Engineer: The target is a bacterial DUF4258 domain-containing protein. Its site spans helices, loops and strands, and the binder is a 68-residue minibinder.

Target sequence: MIEEIRQKVRQNQWEFSQHAVNQSILRQISVQELREAMEQSEIIEDYPADKYGASCLLLGFTLINRALHIHCSYPSRPLLKIITLYEPDPNLWIDFKSRITPDVN

Starting binder: MKELTLKISEYEATVEAPEEPQKNFQSFLFKKGNIRVLIQVRKVKESYDVSLLLFENGRLIEFINIII

Predicted starting complex, target first:
């Protein structure tokens, strides 16, 4: 699945939700940085029953090692949909990819 | 987000930009009807990474990236 996601991005066969565009602006993550991170990204969570359609969470790094999480649709769609993006919060994630357990309280 | 109205000749567009621009990154979102243009300028060392993204009805139609 991950290689199909990369091919959609390479072939410019992707789209952005309005929320994802707004998050790019607010979080100051350029679409070019997103392209960089997705080229060598890995799937860290899978959401086959997501209420907005099957989707997954990617971890990737920009060329300057900025860690990004990318929530995107499955590549089975004609256009890969970027749902949202952000830098993983170290208070919520271990090593950028493992969720911190809620029962820590 | 700060909203500005830009008028060029007979065309008017609403421009959205962060209220506090980062020193190395700026985004400008132009909206008119079903068309949106996102321009993103990022300074990387001594170069500028400039992207122009054209959206129509929420779909990315064109993505141009240039290093200056």
């Amino acid at each position: 699945m991950i290689e199909e996601i990369r091919q959609k991005v390479r072939q410019n066969q992707w789209e952005f939700s309005q929320h994802a565009v707004n998050q790019s602006i607010l979080r100051q993550i350029s679409v070019q940085e997103l392209r960089e991170a997705m080229e060598q990204s890995e799937i860290i969570e899978d959401y086959p029953a997501d209420k907005y359609g099957a989707s997954c969470l990617l971890l990737g790094f920009t060329l300057i090692n900025r860690a990004l999480h990318i929530h995107c649709s499955y590549p089975s769609r004609p256009l890969l949909k970027i749902i949202t993006l952000y830098e993983p919060d170290p208070n919520l994630w271990i090593d950028f990819k493992s969720r911190i357990t809620p029962d820590v309280n | 987000m700060k909203e500005l109205t830009l008028k060029i000749s007979e065309y008017e567009a609403t421009v959205e930009a962060p209220e506090e621009p980062q020193k190395n990154f700026q985004s400008f979102l132009f909206k008119k009807g079903n068309i949106r243009v996102l321009i993103q300028v990022r300074k990387v060392k001594e170069s500028y990474d400039v992207s122009l993204l054209l959206f129509e009805n929420g779909r990315l139609i064109e993505f141009i990236n240039i290093i200056i």

Analyst: All structures and binding effects here come from computer modelling, not measurement. Each binder mutant is compared with the parent, the best design so far.

Engineer: Binder Phe25 rests on target Gln28 and Ser30, while binder Arg42 touches target Glu33 and forms a salt bridge with Glu36. What do F25L and R42Q do together?

Analyst: Predicted affinity is lower. The mutant has no reliable pose, and losing either the ring or the charge could be responsible.

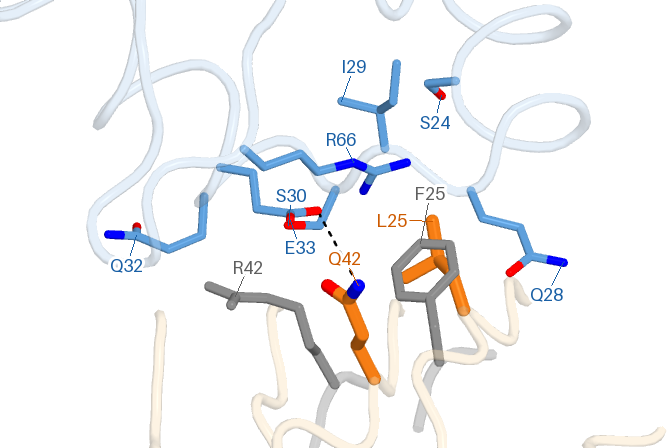
F25L and R42Q near target Gln28, Ser30 and Glu33, with old side chains gray, new ones orange and target residues blue. Only one of the repeated predictions is pictured each time, with dashes for its possible hydrogen bonds; the text goes by what most predictions agree on, which may be fewer bonds.

Engineer: What about R42K alone, beside those target glutamates?

Analyst: It is predicted to bind more weakly, with an uncertain placement. Lysine keeps the charge, so arginine's reach or hydrogen-bonding geometry may matter.

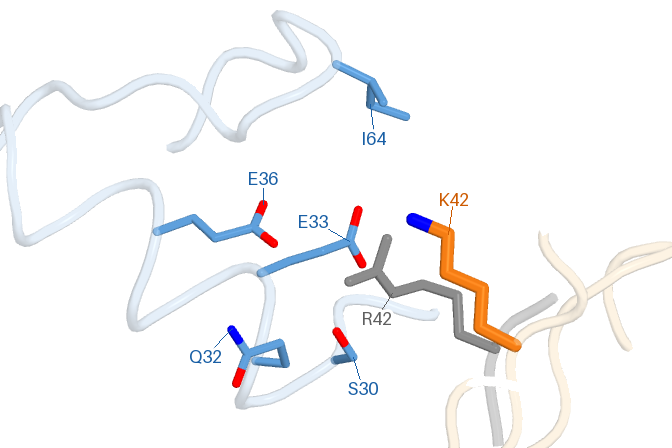
R42K near target Glu33 and Glu36.

Engineer: E20L changes a loop residue that grazes target Gln28, and L38F a strand residue lying against target Ile25. How does the pair fare?

Analyst: Computed affinity falls. A ring might crowd target Ile25, but there is no dependable structure to check.

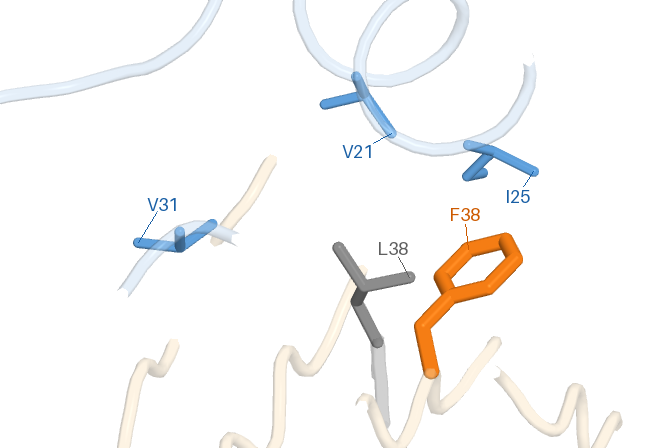
L38F near target Val21 and Ile25.

Engineer: Suppose L38F comes with D49N, which neutralizes an aspartate close to target Glu36.

Analyst: The prediction is again weaker binding, without a clear pose. Any relief of charge repulsion apparently fails to offset the pair's costs.

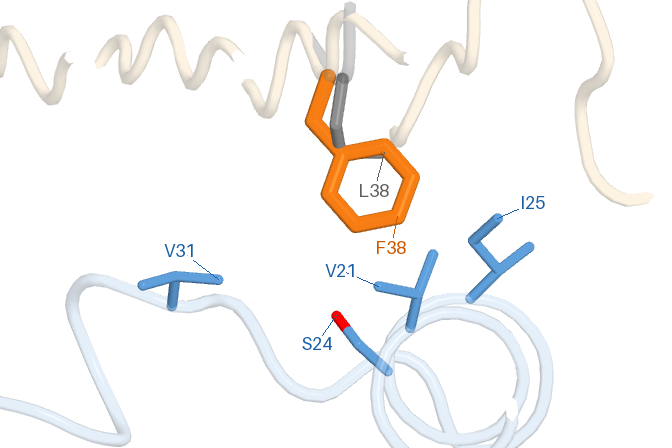
L38F near target Ser24, Ile25 and Val31.

Engineer: L38E alters the same leucine, and F63N replaces a ring touching target Trp14, Val31, Gln32 and Arg35. What happens?

Analyst: This mutant has lower predicted affinity, and its contacts are unresolved. Polar groups probably suit these hydrophobic contacts poorly, though neither mutation is isolated.

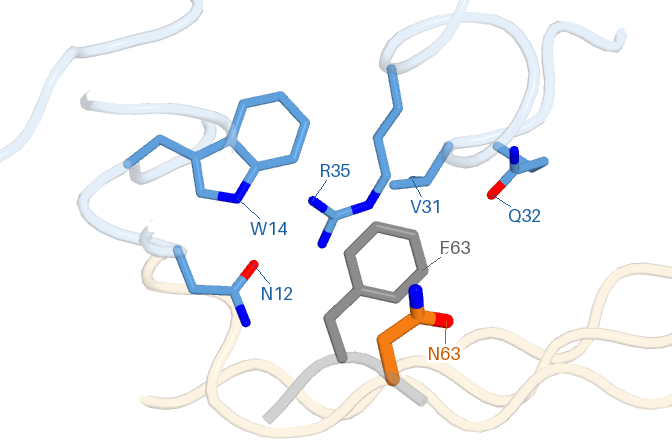
F63N near target Trp14, Val31 and Arg35.

Engineer: And R42H, at the salt bridge to target Glu36?

Analyst: It is expected to bind more weakly, so the starting design remains the parent. The pose is uncertain, but histidine is shorter and mostly neutral, which fits a preference for arginine's long, charged side chain.

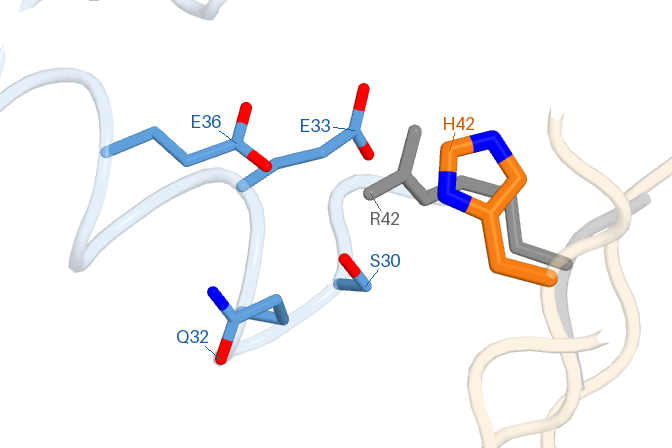
R42H near target Glu33 and Glu36.

Engineer: What does F25W do to the loop contact with target Gln28 and Ser30?

Analyst: Predicted affinity is far higher, and this mutant becomes the parent. Binder Trp25 lies across target Ser30, Gln32 and Glu33, hydrogen-bonds to Glu33, and makes a backbone-to-backbone bond with Gln28. Binder Asn24 and Asn65 gain hydrogen bonds too, while binder Met1 and Pro18 leave target Ile25. The indole probably helps by offering a broad surface and an NH donor, which neither phenylalanine nor leucine can match.

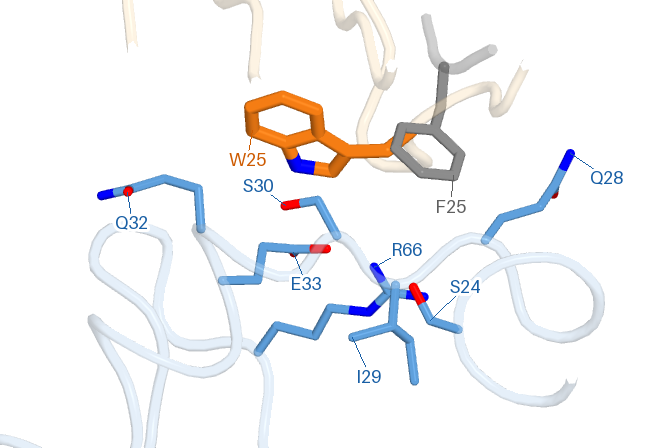
F25W near target Gln28, Ser30, Gln32 and Glu33.

Engineer: In this parent, binder Arg36 brushes target Gln18, and binder Leu60 sits on target Phe16. How about R36Q with L60V?

Analyst: The pair is predicted to bind much more tightly, and both are carried forward. Binder Gln36 hydrogen-bonds to target Gln18, and binder Val60 contacts target Trp14 and Phe16. Backbone hydrogen bonds join binder Val60 to target Trp14 and binder Gly58 to target Phe16. Valine favors strand geometry and may encourage this pairing, but the credit cannot be divided.

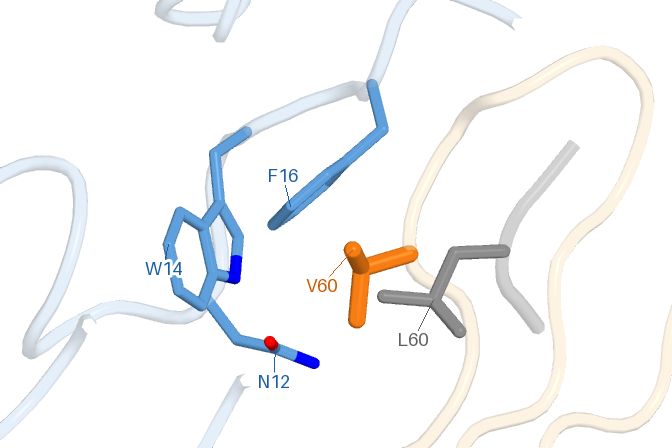
L60V near target Trp14 and Phe16.

Engineer: Binder Val50 has no lasting target contact, and binder Ser51 only skims target Gln32. What comes of V50T with S51Y?

Analyst: Modelled affinity is much lower. Binder Tyr51 presses against target Gln32, while binder Asn65 loses its packing there. The ring may displace its neighbor, or the threonine may unsettle the binder's fold.

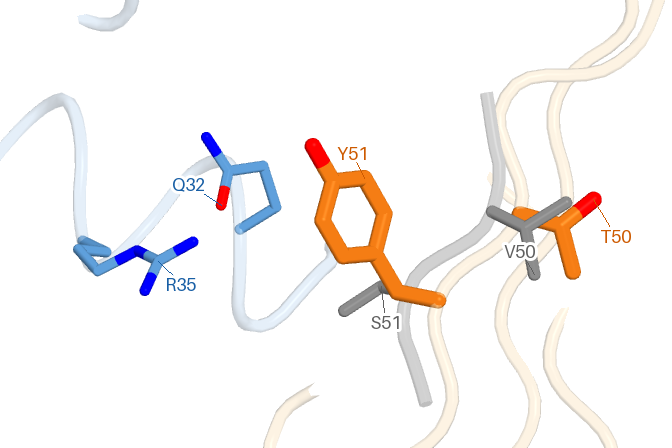
S51Y and V50T with target Gln32 and Arg35.

Engineer: Binder Gln40, on a strand, hydrogen-bonds to target Ser24 and the Val31 backbone, and touches Ser30. What does Q40F give?

Analyst: Far weaker predicted binding. The ring meets target Ser24, Ile29 and Ser30 but cannot make the amide's hydrogen bonds, and binder Trp25 loses its backbone bond. Packing seems a poor substitute for those polar contacts.

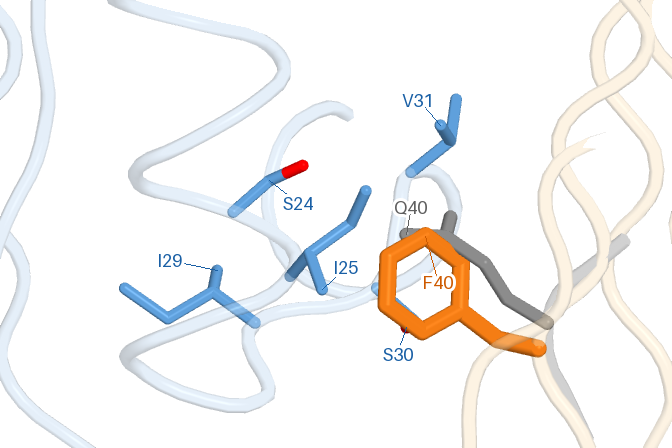
Q40F near target Ser24, Ile29 and Ser30.

Engineer: And Q40V, a smaller replacement for that glutamine?

Analyst: It too is predicted to bind much more weakly. Valine keeps only the contact with target Ser30, the binder shifts, and binder Asn24 and Trp25 lose their bonds to target Gln28. That suggests the missing amide matters more than bulk.

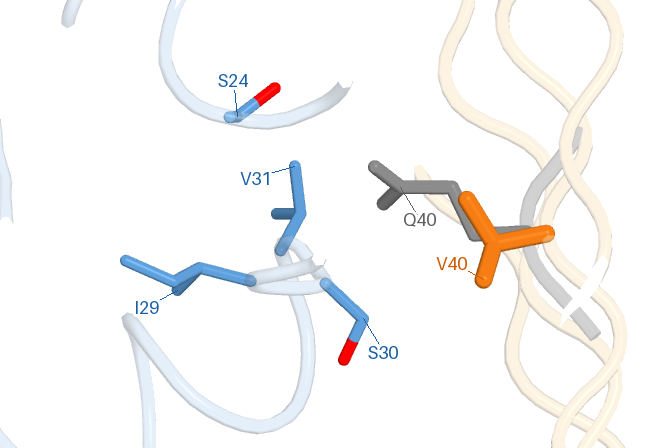
Q40V near target Ser24, Ser30 and Val31.

Engineer: What if Q40Y is combined with G58H, at the loop glycine whose backbone bonds to target Phe16?

Analyst: Predicted affinity drops sharply, and no trustworthy pose emerges. Tyrosine's hydroxyl may not replace the amide, and histidine could also strain the loop.

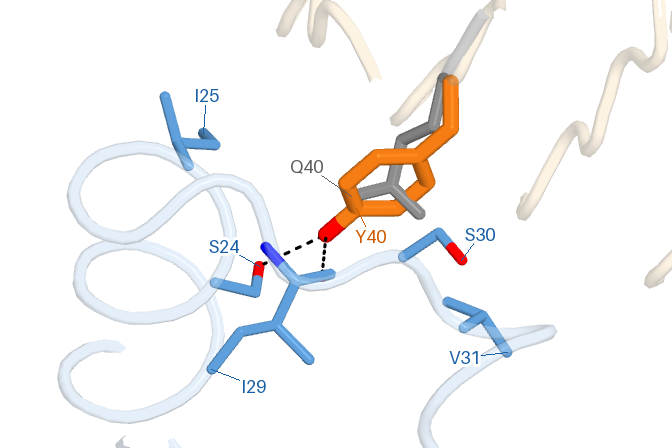
Q40Y near target Ser24, Ile29 and Val31.

Engineer: Binder Leu29 touches target Ile25, and binder Phe63 still covers target Trp14, Val31, Gln32 and Arg35. How do L29W and F63Q fare?

Analyst: The mutant is predicted to bind far more weakly. Binder Trp29 reaches target Val21 as well as Ile25, and binder Gln63 hydrogen-bonds to target Gln32 and Arg35. However, binder Gln36 loses its bond to target Gln18, and binder Phe55 leaves target Val21. Crowding by tryptophan or loss of the phenyl ring could outweigh the new contacts.

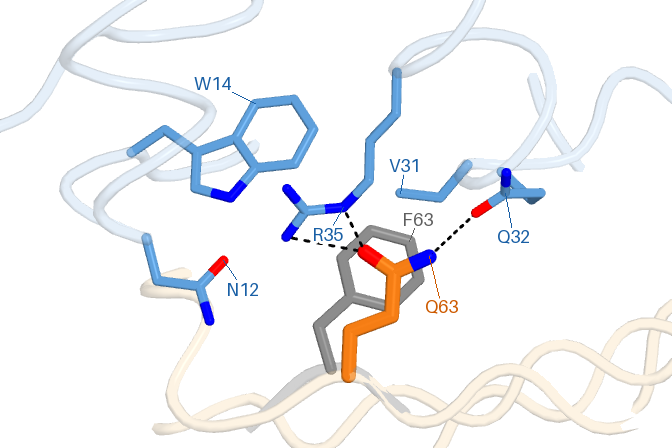
F63Q near target Trp14, Gln32 and Arg35.

Engineer: N24G removes a side chain from a residue hydrogen-bonded to target Gln28, and F55L replaces a ring on target Phe16 and Val21. What is the result?

Analyst: Predicted affinity is higher, making this the parent. Binder Leu55 keeps target Phe16, and binder Gly24 makes little contact. Binder Lys23 now forms a salt bridge with target Glu87 and lies against Arg66, despite that arginine's like charge. Glycine may let the loop rearrange, though the leucine could also contribute.

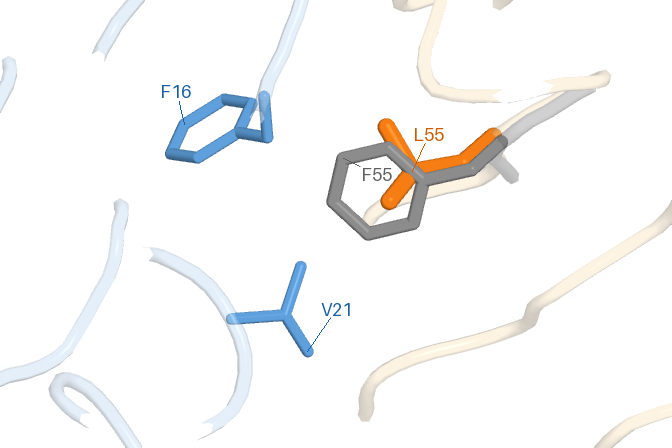
F55L near target Phe16 and Val21.

Engineer: K23D reverses that lysine's charge, and S27Y enlarges a strand residue on target Ile25. What do they do together?

Analyst: They lower computed affinity greatly. Binder Asp23 has no stable contact. Binder Tyr27 touches target Ile25 and Gln28 and bonds to the Ile29 and Ser30 backbone, but binder Trp25 loses its hydrogen bonds. The lost salt bridge and the disturbed tryptophan are both plausible causes.

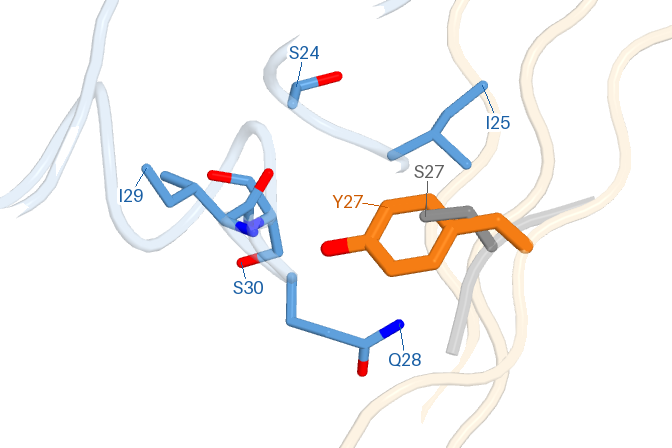
S27Y near target Ile25, Gln28, Ile29 and Ser30.

Engineer: Binder Ser51 now hydrogen-bonds to the backbone of target Gln32, and binder Phe63 rests on target Val31, Gln32 and Arg35. What about S51I with F63Q?

Analyst: Weaker binding is predicted. Binder Ile51 trades the hydrogen bond for packing, binder Gln63 bonds to target Gln32 and Arg35, and binder Lys23 loses its salt bridge. Either mutation could carry the cost.

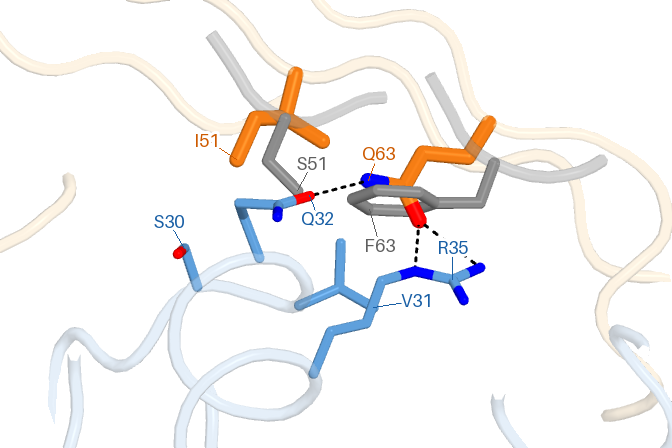
F63Q and S51I near target Val31, Gln32 and Arg35.

Engineer: And S51T alone, keeping a hydroxyl by the backbone of target Gln32?

Analyst: Its predicted affinity is lower. Threonine touches target Gln32 without the hydrogen bond, and binder Trp25, Gln40 and Leu55 each give up some contact. Together with the tyrosine and isoleucine mutants, this suggests little room beyond serine.

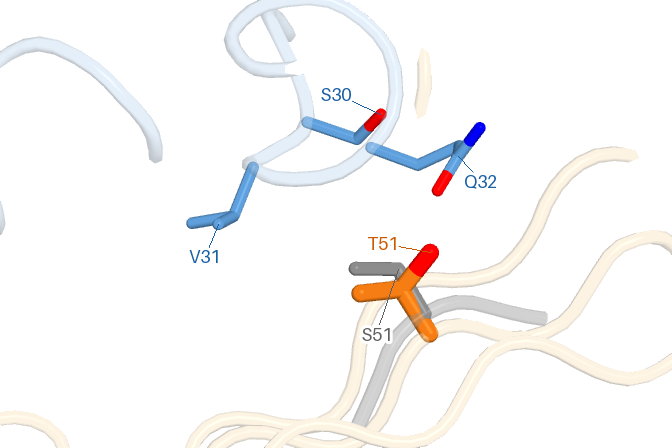
S51T near target Ser30, Val31 and Gln32.

Engineer: Which design ranks highest overall?

Analyst: The one carrying N24G, F25W, R36Q, F55L and L60V. It is predicted to bind far more tightly than the start, with a confidently modelled interface.

Its sequence: MKELTLKISEYEATVEAPEEPQKGWQSFLFKKGNIQVLIQVRKVKESYDVSLLLLENGRVIEFINIII

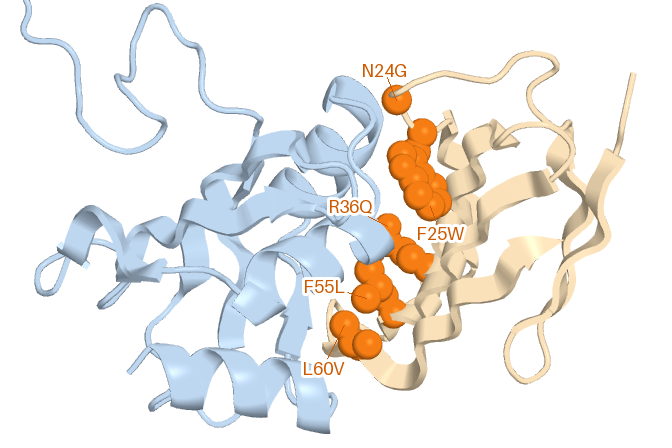
The final complex, with the target pale blue, the binder pale orange and side chains that differ from the start as orange spheres.

Engineer: So what does this target want from a binder?

Analyst: The predictions favor tryptophan at binder position 25, spanning target Gln28 to Glu33, glutamine at 40 to bond with target Ser24 and nearby backbone, and a small serine at 51. They favor backbone pairing with target Trp14 and Phe16 through binder Val60 and Gly58, and hydrophobic cover from binder Leu29, Leu38, Leu55 and Phe63, although that evidence comes from paired mutations. The same caveat applies to binder Gln36, Gly24 and Lys23. Arginine is preferred at binder position 42 in the starting design, though it is not among the final contacts.

The predictions argue against hydrophobic or aromatic replacements at 40 and anything larger than serine at 51. More tentatively, they disfavor bulky rings at 27, 29 and 38 and polar residues at 63. A new contact appears to be worth little when it disrupts the hydrogen bonds around it.